# An antibody Fv against a Herbidospora ATPase

The starting design is an antibody Fv that lies along a helical stretch of its target, an ATPase from Herbidospora (possibly a single domain of it). Every structure and outcome here is a computational prediction, not a measurement.

Target: MAFPDRIERTVHIGRPQEQVWAAITTAEGLGTWFGEAAEGEVKVGGTVELSWQSGDTARLRVERLDPQSVFAYSWHIYGLPESDPRRTYVEFTLTPDAEGTSLTVVETGFAQLDHDEHAKAFDGNTRGWKHELDELVAYVHG

Starting design: VH: EVQLVESGGGVVQPGRSLRLSCAASGFTFEVHSMHWVRQAPGRGLEWVAVIKRVNNRTHYVDSVKGRFTISRDNSKNTLYLQMNSLRAEDTAVYFCASDSSGFDPGIDYWGQGTLVTVSS VL: DIQMTQSPSSLSASVGDRVTITCRASQSVNLYLNWYQQKPGKAPNLLIFAIRYLQSGVPSRFSGSGSGTEFTLTISSLQPEDFAAYYCLQDYSYPYTFGQGTRLEIK

Predicted starting complex, target first:
Amino acid sequence: MAFPDRIERTVHIGRPQEQVWAAITTAEGLGTWFGEAAEGEVKVGGTVELSWQSGDTARLRVERLDPQSVFAYSWHIYGLPESDPRRTYVEFTLTPDAEGTSLTVVETGFAQLDHDEHAKAFDGNTRGWKHELDELVAYVHG
Amino acid sequence: EVQLVESGGGVVQPGRSLRLSCAASGFTFEVHSMHWVRQAPGRGLEWVAVIKRVNNRTHYVDSVKGRFTISRDNSKNTLYLQMNSLRAEDTAVYFCASDSSGFDPGIDYWGQGTLVTVSS
Amino acid sequence: DIQMTQSPSSLSASVGDRVTITCRASQSVNLYLNWYQQKPGKAPNLLIFAIRYLQSGVPSRFSGSGSGTEFTLTISSLQPEDFAAYYCLQDYSYPYTFGQGTRLEIK
């Protein structure tokens, strides 16, 4: 029995592609709409560390950076011990349209998890993307 | 420890205004979305409004749009609800509530509430 | 707006009983269904988020289930401190909406 591997969510942002791109590929942007702080450099092979007031942190290893089109990274899976080497892969794709920019986030790799691990990580990140993308829309519209 | 303390409730006549405050402590206020939820005496919970952590974007229940304004002052760790053109049906206990960011969900911490009574 | 309808509106039960409370959404709310407990004269507390995950400190006798439009809160063996009001909340879309509540009283 296979568990879902993939989360997908699309939002529309009424701003030009370059503004949306800057929001998702700068430490200033990522540390505002996504984390509560961010450190590091957004470049392929680089790491950005996000942190939250809860004490939670996330390290994004930048995997792909196609200017104004695709930004992708891998990161630790929510709910697993810090020592667990498993990662999911997150990809943002920007598509311009007449009224702004369509942004799609896809996260994959959840099928590598067992039932209890999968349920927590998949459901948690499904909710998380809805809430964080709402913050992204607010950030860009600023 | 997280604390949310509402104040500013009282008895007012219909058509008048009232401003509620919610003092927050025990967390970094500016990085949380904040909500008002109300409960009429003997009734259930009704979500009223949110102010998001980024750019203070707001949403309201239809019955208060144009009359209520949610706002925040991050330098004072304080959430506000300005309530104008009050009606009898606005009578309720008003709760301040926080909404954690990150991949944890939803409205999670609540204040004790402050009572607003709108009557002649 | 998404309407949330709880049943029953009130329930009498004894310590040790198993109880079930149901919440129906007028349209799909996906995973965006939370449960709250409110004791008399107190603020609500989050019990369960994302249909089935217990908030920290919530006893394991509480559980949640369901999908899409139909959701269930179960208390497997009632304790004296469980007599309270219970509310579901959808946080899928604005305005967020609560169910009308279920009052659980001692028999």

Numbering is sequential along each chain. Binder residues are marked VH or VL, and all others belong to the target.

The VL loops cover the helix from A119 to K130. VH F103 rests among F34, W75, G128 and W129, while VH CDR-H2 meets E135 and A138, and VH CDR-H1 reaches the loop residue Q53. Each round mutates the reference, the best design so far, and is compared with it.

## The VL loops and their surroundings

Round 1. What happens with VL Y53E and VL Y92R? VL Y53 packs against K120 and D123 and hydrogen-bonds to D123 and the backbone of A119 and K120. VL Y92 only grazes K130.

Result: Computed binding drops sharply, and no reliable pose emerges. Each new charge would sit near a like one, D123 or K130, so repulsion may contribute.

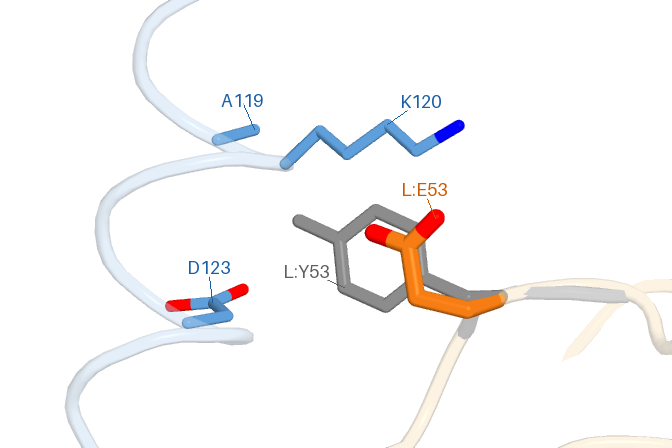
VL Y53E laid onto the earlier pose near A119, K120 and D123, with the old side chain gray, the new one orange and target residues blue. Only one of the repeated predictions is pictured each time, with dashes for its possible hydrogen bonds; the text follows the consensus of the predictions, so the two can differ.

Round 2. How do VL N34D and VL R52E fare? VL N34 brushes R127, and VL R52 forms a salt bridge with D123.

Result: The pair is predicted to destabilize the complex severely, leaving its placement uncertain. Reversing the charge opposite D123 is a plausible cause, though it is not tested alone.

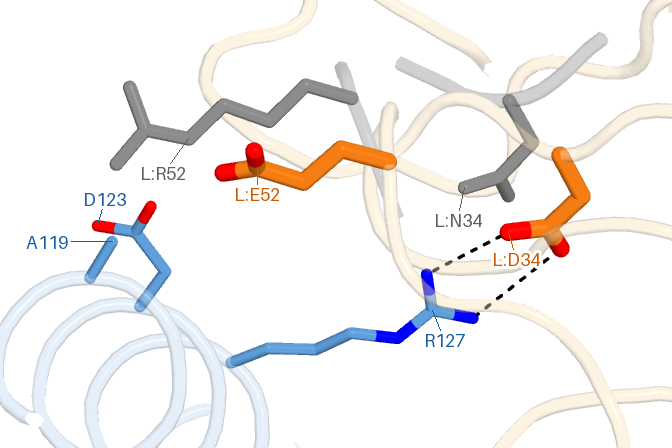
VL R52E and VL N34D with A119, D123 and R127.

Round 3. What about VL L31F with VL Y32I? The leucine lies against D123 and T126. The tyrosine packs against R127 and K130 and hydrogen-bonds to the T126 backbone.

Result: Computed binding goes down. VL F31 touches F122 and T126, while VL I32 keeps only K130. A short, branched side chain probably covers the long arginine and lysine chains less well than a ring.

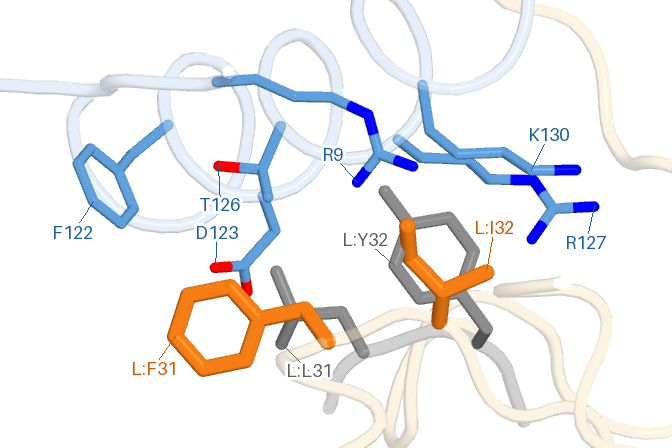
VL Y32I and VL L31F near F122, T126, R127 and K130.

Round 4. What follows from VH G26I and VL Y53R? The glycine hardly reaches Q53, and the tyrosine lies across A119, K120 and D123.

Result: There is a large fall in computed binding, with no dependable pose. Arginine might pair with D123, but it would also neighbor K120, and the ring is gone. Replacing a glycine could separately strain the VH loop.

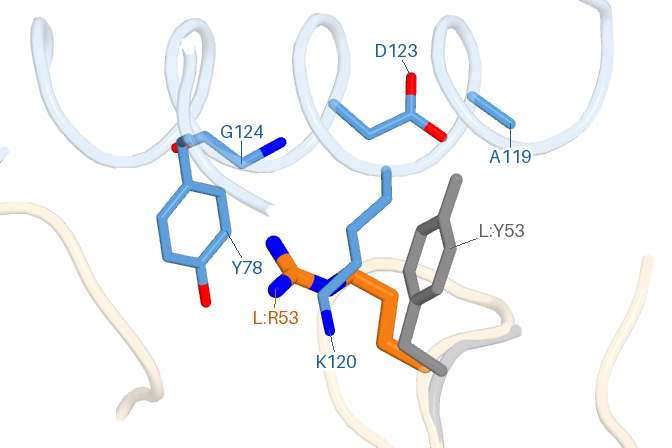
VL Y53R laid onto the earlier pose beside A119, K120 and D123.

Round 5. What do VH R57Y and VL L31R do? The arginine rests against A138, and the leucine against D123 and T126.

Result: They are predicted to destabilize the complex greatly, and the binder cannot be placed with confidence. A new positive charge near R127 may be unfavorable, but the VH mutation could matter as much.

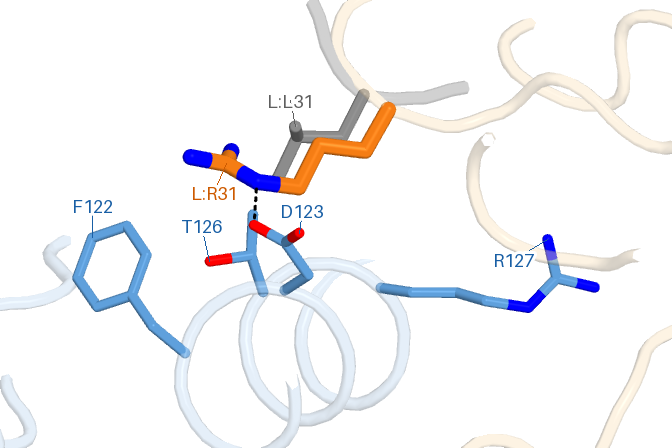
VL L31R with F122, D123, T126 and R127.

Round 6. How does the design respond to VH G106Y and VL Y32F? The glycine skims R127. The tyrosine covers R127 and K130 and bonds to the T126 backbone.

Result: Computed binding goes up sharply, and both mutations enter the reference. VL F32 loses that hydrogen bond but adds packing against H131, while VH Y106 still only skims R127. New backbone bonds join VH P105 to H131 and VL L31 to R127, though VL Y53 loses its bond to K120. The loops may sit better on the helix, but neither mutation can be credited alone.

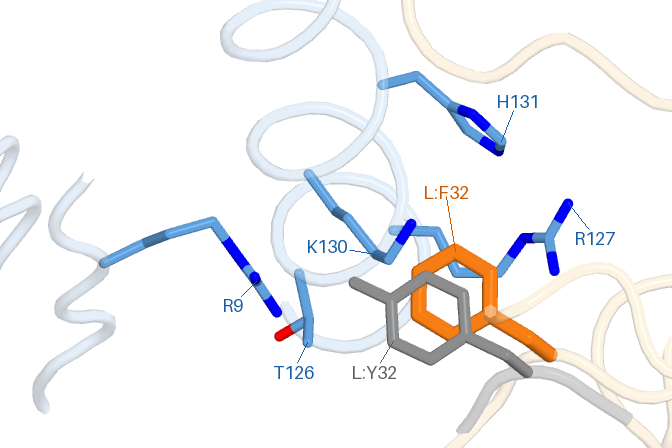
VL Y32F beside T126, R127, K130 and H131.

## CDR-H3 and the neighboring VL loops

Round 7. What changes with VH F103M and VL Y96M? The phenylalanine contacts F34, W75, N125, G128, W129 and E132. The tyrosine just reaches H131.

Result: Computed binding holds about level, so the reference stays. VH M103 keeps all but N125 and W129, and VL M96 makes no lasting contact. VL F32 loses H131, while VH R53 gains a salt bridge with E135. Flexible, nonpolar methionine seems an adequate filler for this pocket.

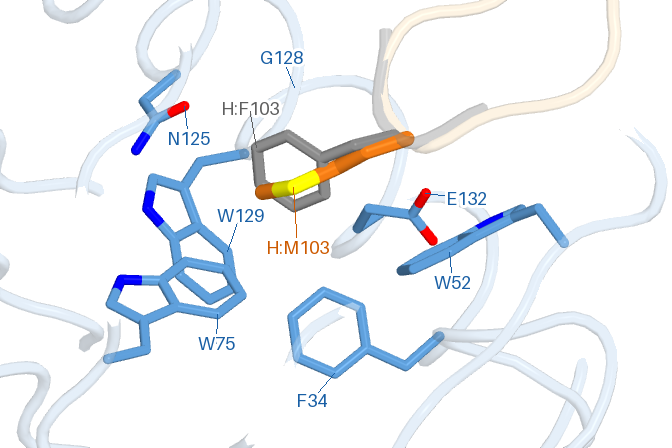
VH F103M among F34, W75, G128, W129 and E132.

Round 8. What is the effect of VL F32Q and VL Y53K? The first ring spans R127, K130 and H131. The second packs against K120 and D123 and bonds to A119 and D123.

Result: Down goes computed binding, by a wide margin. VL Q32 retains only R127, VL K53 merely brushes Y78, K120 and G124, and VL L31 loses its backbone bond. Flexible polar chains appear to be poor substitutes for flat rings here.

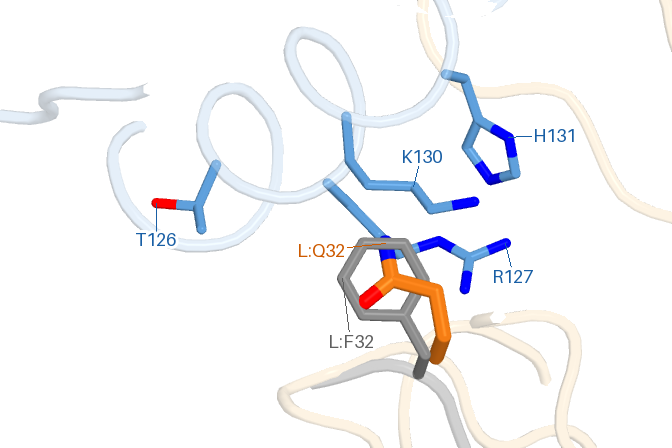
VL F32Q near R127, K130 and H131.

Round 9. What comes of VH S101H and VL L31W? The serine packs against Q53 and S54 and hydrogen-bonds to their backbone and to E36. The leucine touches D123, T126 and R127.

Result: The pair is predicted to destabilize the complex strongly. VL W31 adds contact with F122 and a hydrogen bond to D123, but VH H101 keeps only S54. Histidine may be too large for the serine's bonding network, and the tryptophan's extra contacts need not mean a better fit.

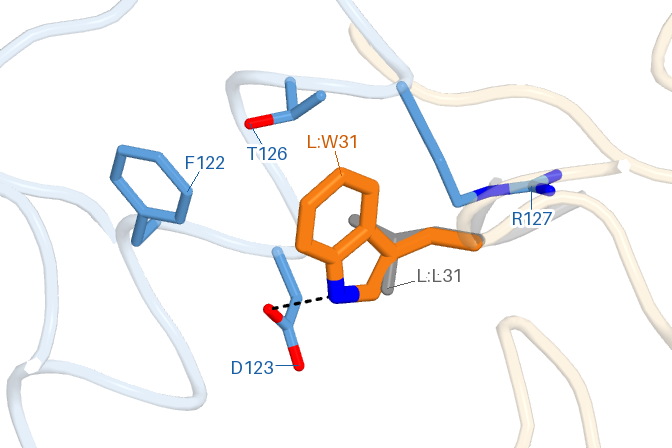
VL L31W with F122, D123, T126 and R127.

## The Q53 loop and the charged helix face

Round 10. How do VH T28H and VL D91N perform? The threonine packs against Q53 and bonds to it through both side chain and backbone. The aspartate forms a salt bridge with R127.

Result: Computed binding declines. VH H28 keeps only its packing, and VL N91 has no stable contact. VH P105 and VL F32 lose contacts with H131, and VL Y53 with K120, although VH R53 gains a salt bridge with E135. The cost may lie in this general loosening.

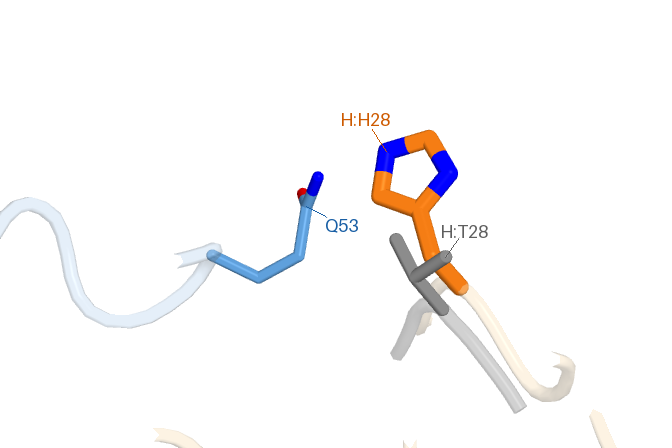
VH T28H beside Q53.

Round 11. What happens with VH T28I and VH H32I? Both original side chains hydrogen-bond to Q53, and the threonine also packs against it.

Result: These mutations are predicted to stabilize the complex, and both join the reference. The two isoleucines pack against Q53, and VH I28 keeps its backbone bond. Nonpolar cover may be worth more here than side-chain hydrogen bonds that compete with water.

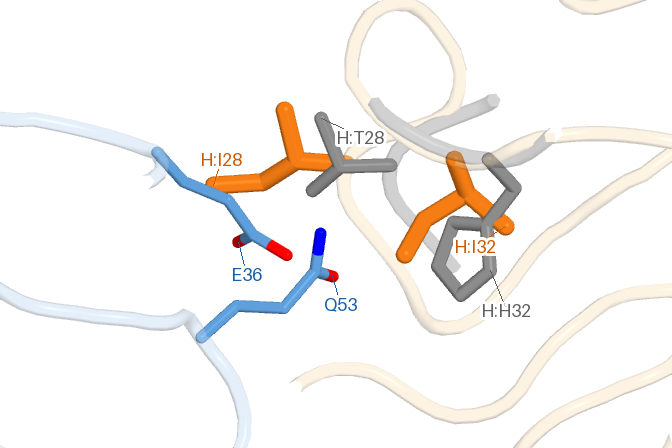
VH T28I and VH H32I with E36 and Q53.

Round 12. What about VH F27L and VH P105V? The phenylalanine grazes Q53. The proline packs against H131 and has a backbone bond to R127.

Result: Computed binding is essentially unchanged, and the reference is kept. VH L27 remains peripheral. VH V105 preserves the proline's contacts and adds a backbone bond to H131, and VH G102 gains one to W52. These contacts do not explain the lack of gain.

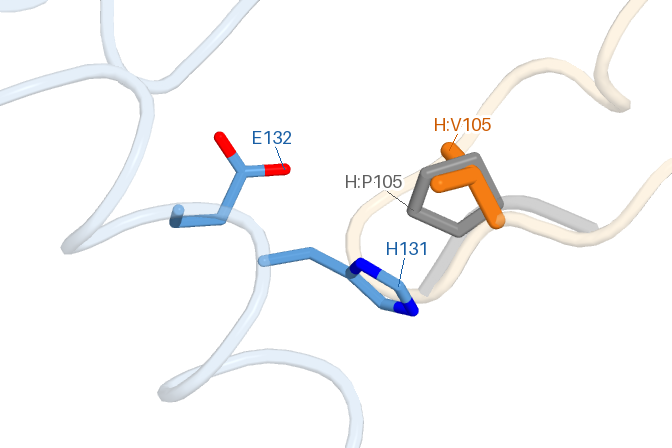
VH P105V next to H131 and E132.

Round 13. What do VH K52Y and VL D91W bring? The original residues form salt bridges with E135 and R127, respectively.

Result: Computed binding falls steeply, and the binder adopts a different pose. VH Y52 now lies against S54 and VL W91 against H131. Trading two complementary charges for bulky rings probably disfavors the original seating.

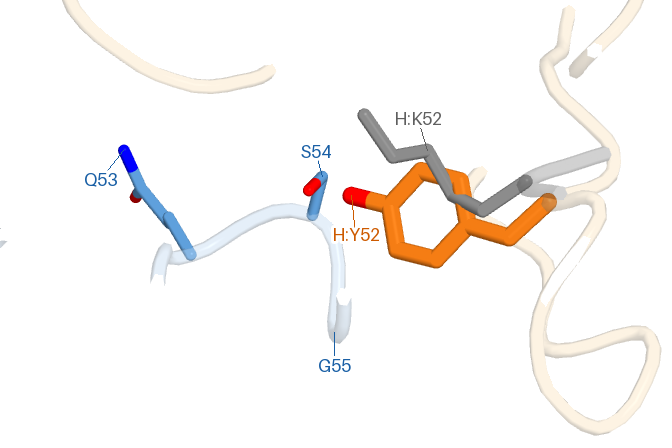
VH K52Y near Q53, S54 and G55, with the old binder laid onto the new pose.

Round 14. How do VH N55G and VL D91E turn out? The asparagine bonds to the A138 backbone and touches G142, while the aspartate pairs with R127.

Result: No clear shift in computed binding appears, so neither is adopted. VH G55 and VL E91 only brush A138 and R127, respectively, and VH P105 loses its bond to R127. VH R53 gains packing and a salt bridge with E135, which may compensate. The VL D91 salt bridge therefore looks dispensable in this setting.

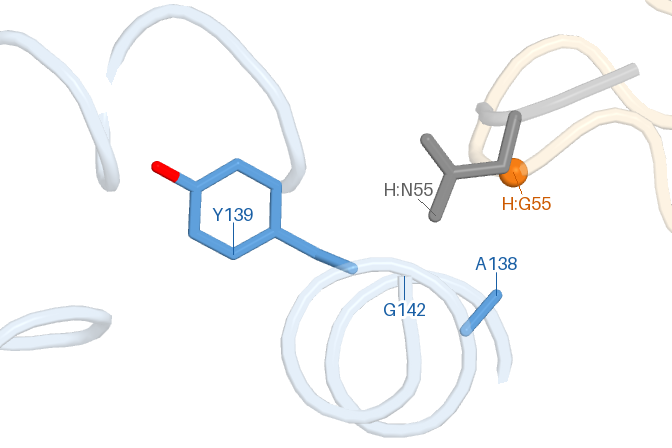
VH N55G beside A138, Y139 and G142.

Round 15. What results from VH I28T and VH S101G? The isoleucine packs against Q53 and has a backbone bond to it. The serine bonds to E36 and the backbone of Q53 and S54.

Result: The change is predicted to destabilize the complex, and the reference stands. VH T28 scarcely reaches Q53, and VH G101 has no persistent contact. Both losses likely weaken the hold on this loop.

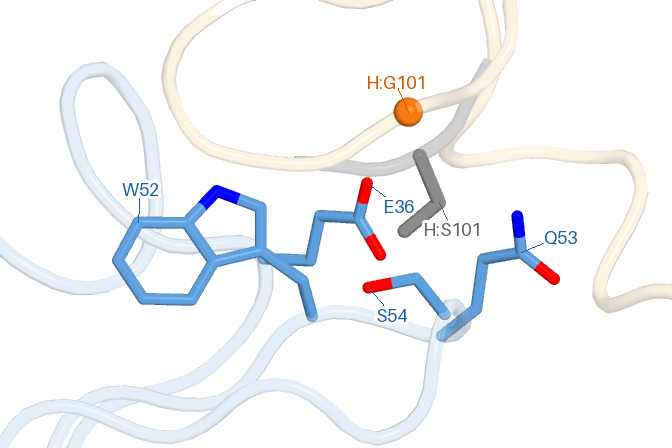
VH S101G near E36, Q53 and S54.

## What this target wants

The best design comes from round 11 and carries VH T28I, VH H32I, VH G106Y and VL Y32F. Its computed binding is far above the start's, and its interface is confidently predicted.

Final design: VH: EVQLVESGGGVVQPGRSLRLSCAASGFIFEVISMHWVRQAPGRGLEWVAVIKRVNNRTHYVDSVKGRFTISRDNSKNTLYLQMNSLRAEDTAVYFCASDSSGFDPYIDYWGQGTLVTVSS VL: DIQMTQSPSSLSASVGDRVTITCRASQSVNLFLNWYQQKPGKAPNLLIFAIRYLQSGVPSRFSGSGSGTEFTLTISSLQPEDFAAYYCLQDYSYPYTFGQGTRLEIK

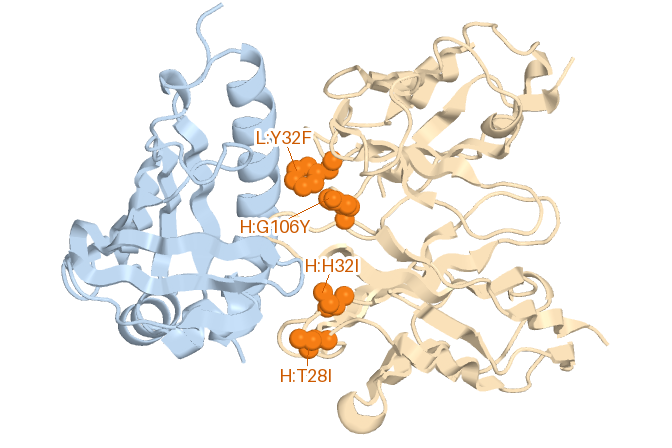
The final complex, with the target pale blue, the binder pale orange and side chains that differ from the start as orange spheres.

Because mutations come in pairs, preferences at single positions remain inferences. Along the helix, the predictions favor aromatic rings: VL F32 over R127, K130 and H131, and VL Y53 over K120 and D123, with moderately sized VL L31 nearby. They also favor keeping complementary charges, with VL R52 opposite D123, VH K52 opposite E135 and an acidic residue at VL 91 near R127.

The pocket by F34 and W75 suits a large nonpolar side chain at VH 103, either phenylalanine or methionine. Around Q53, the predictions favor isoleucines at VH 28 and 32 and a small hydrogen-bonding serine at VH 101.

The changes to avoid, on these predictions, are charges at VL 31 or 53, nonaromatic residues at VL 32, charge reversal at VL 52, and bulky rings at VL 31, VL 91, VH 52 or VH 101.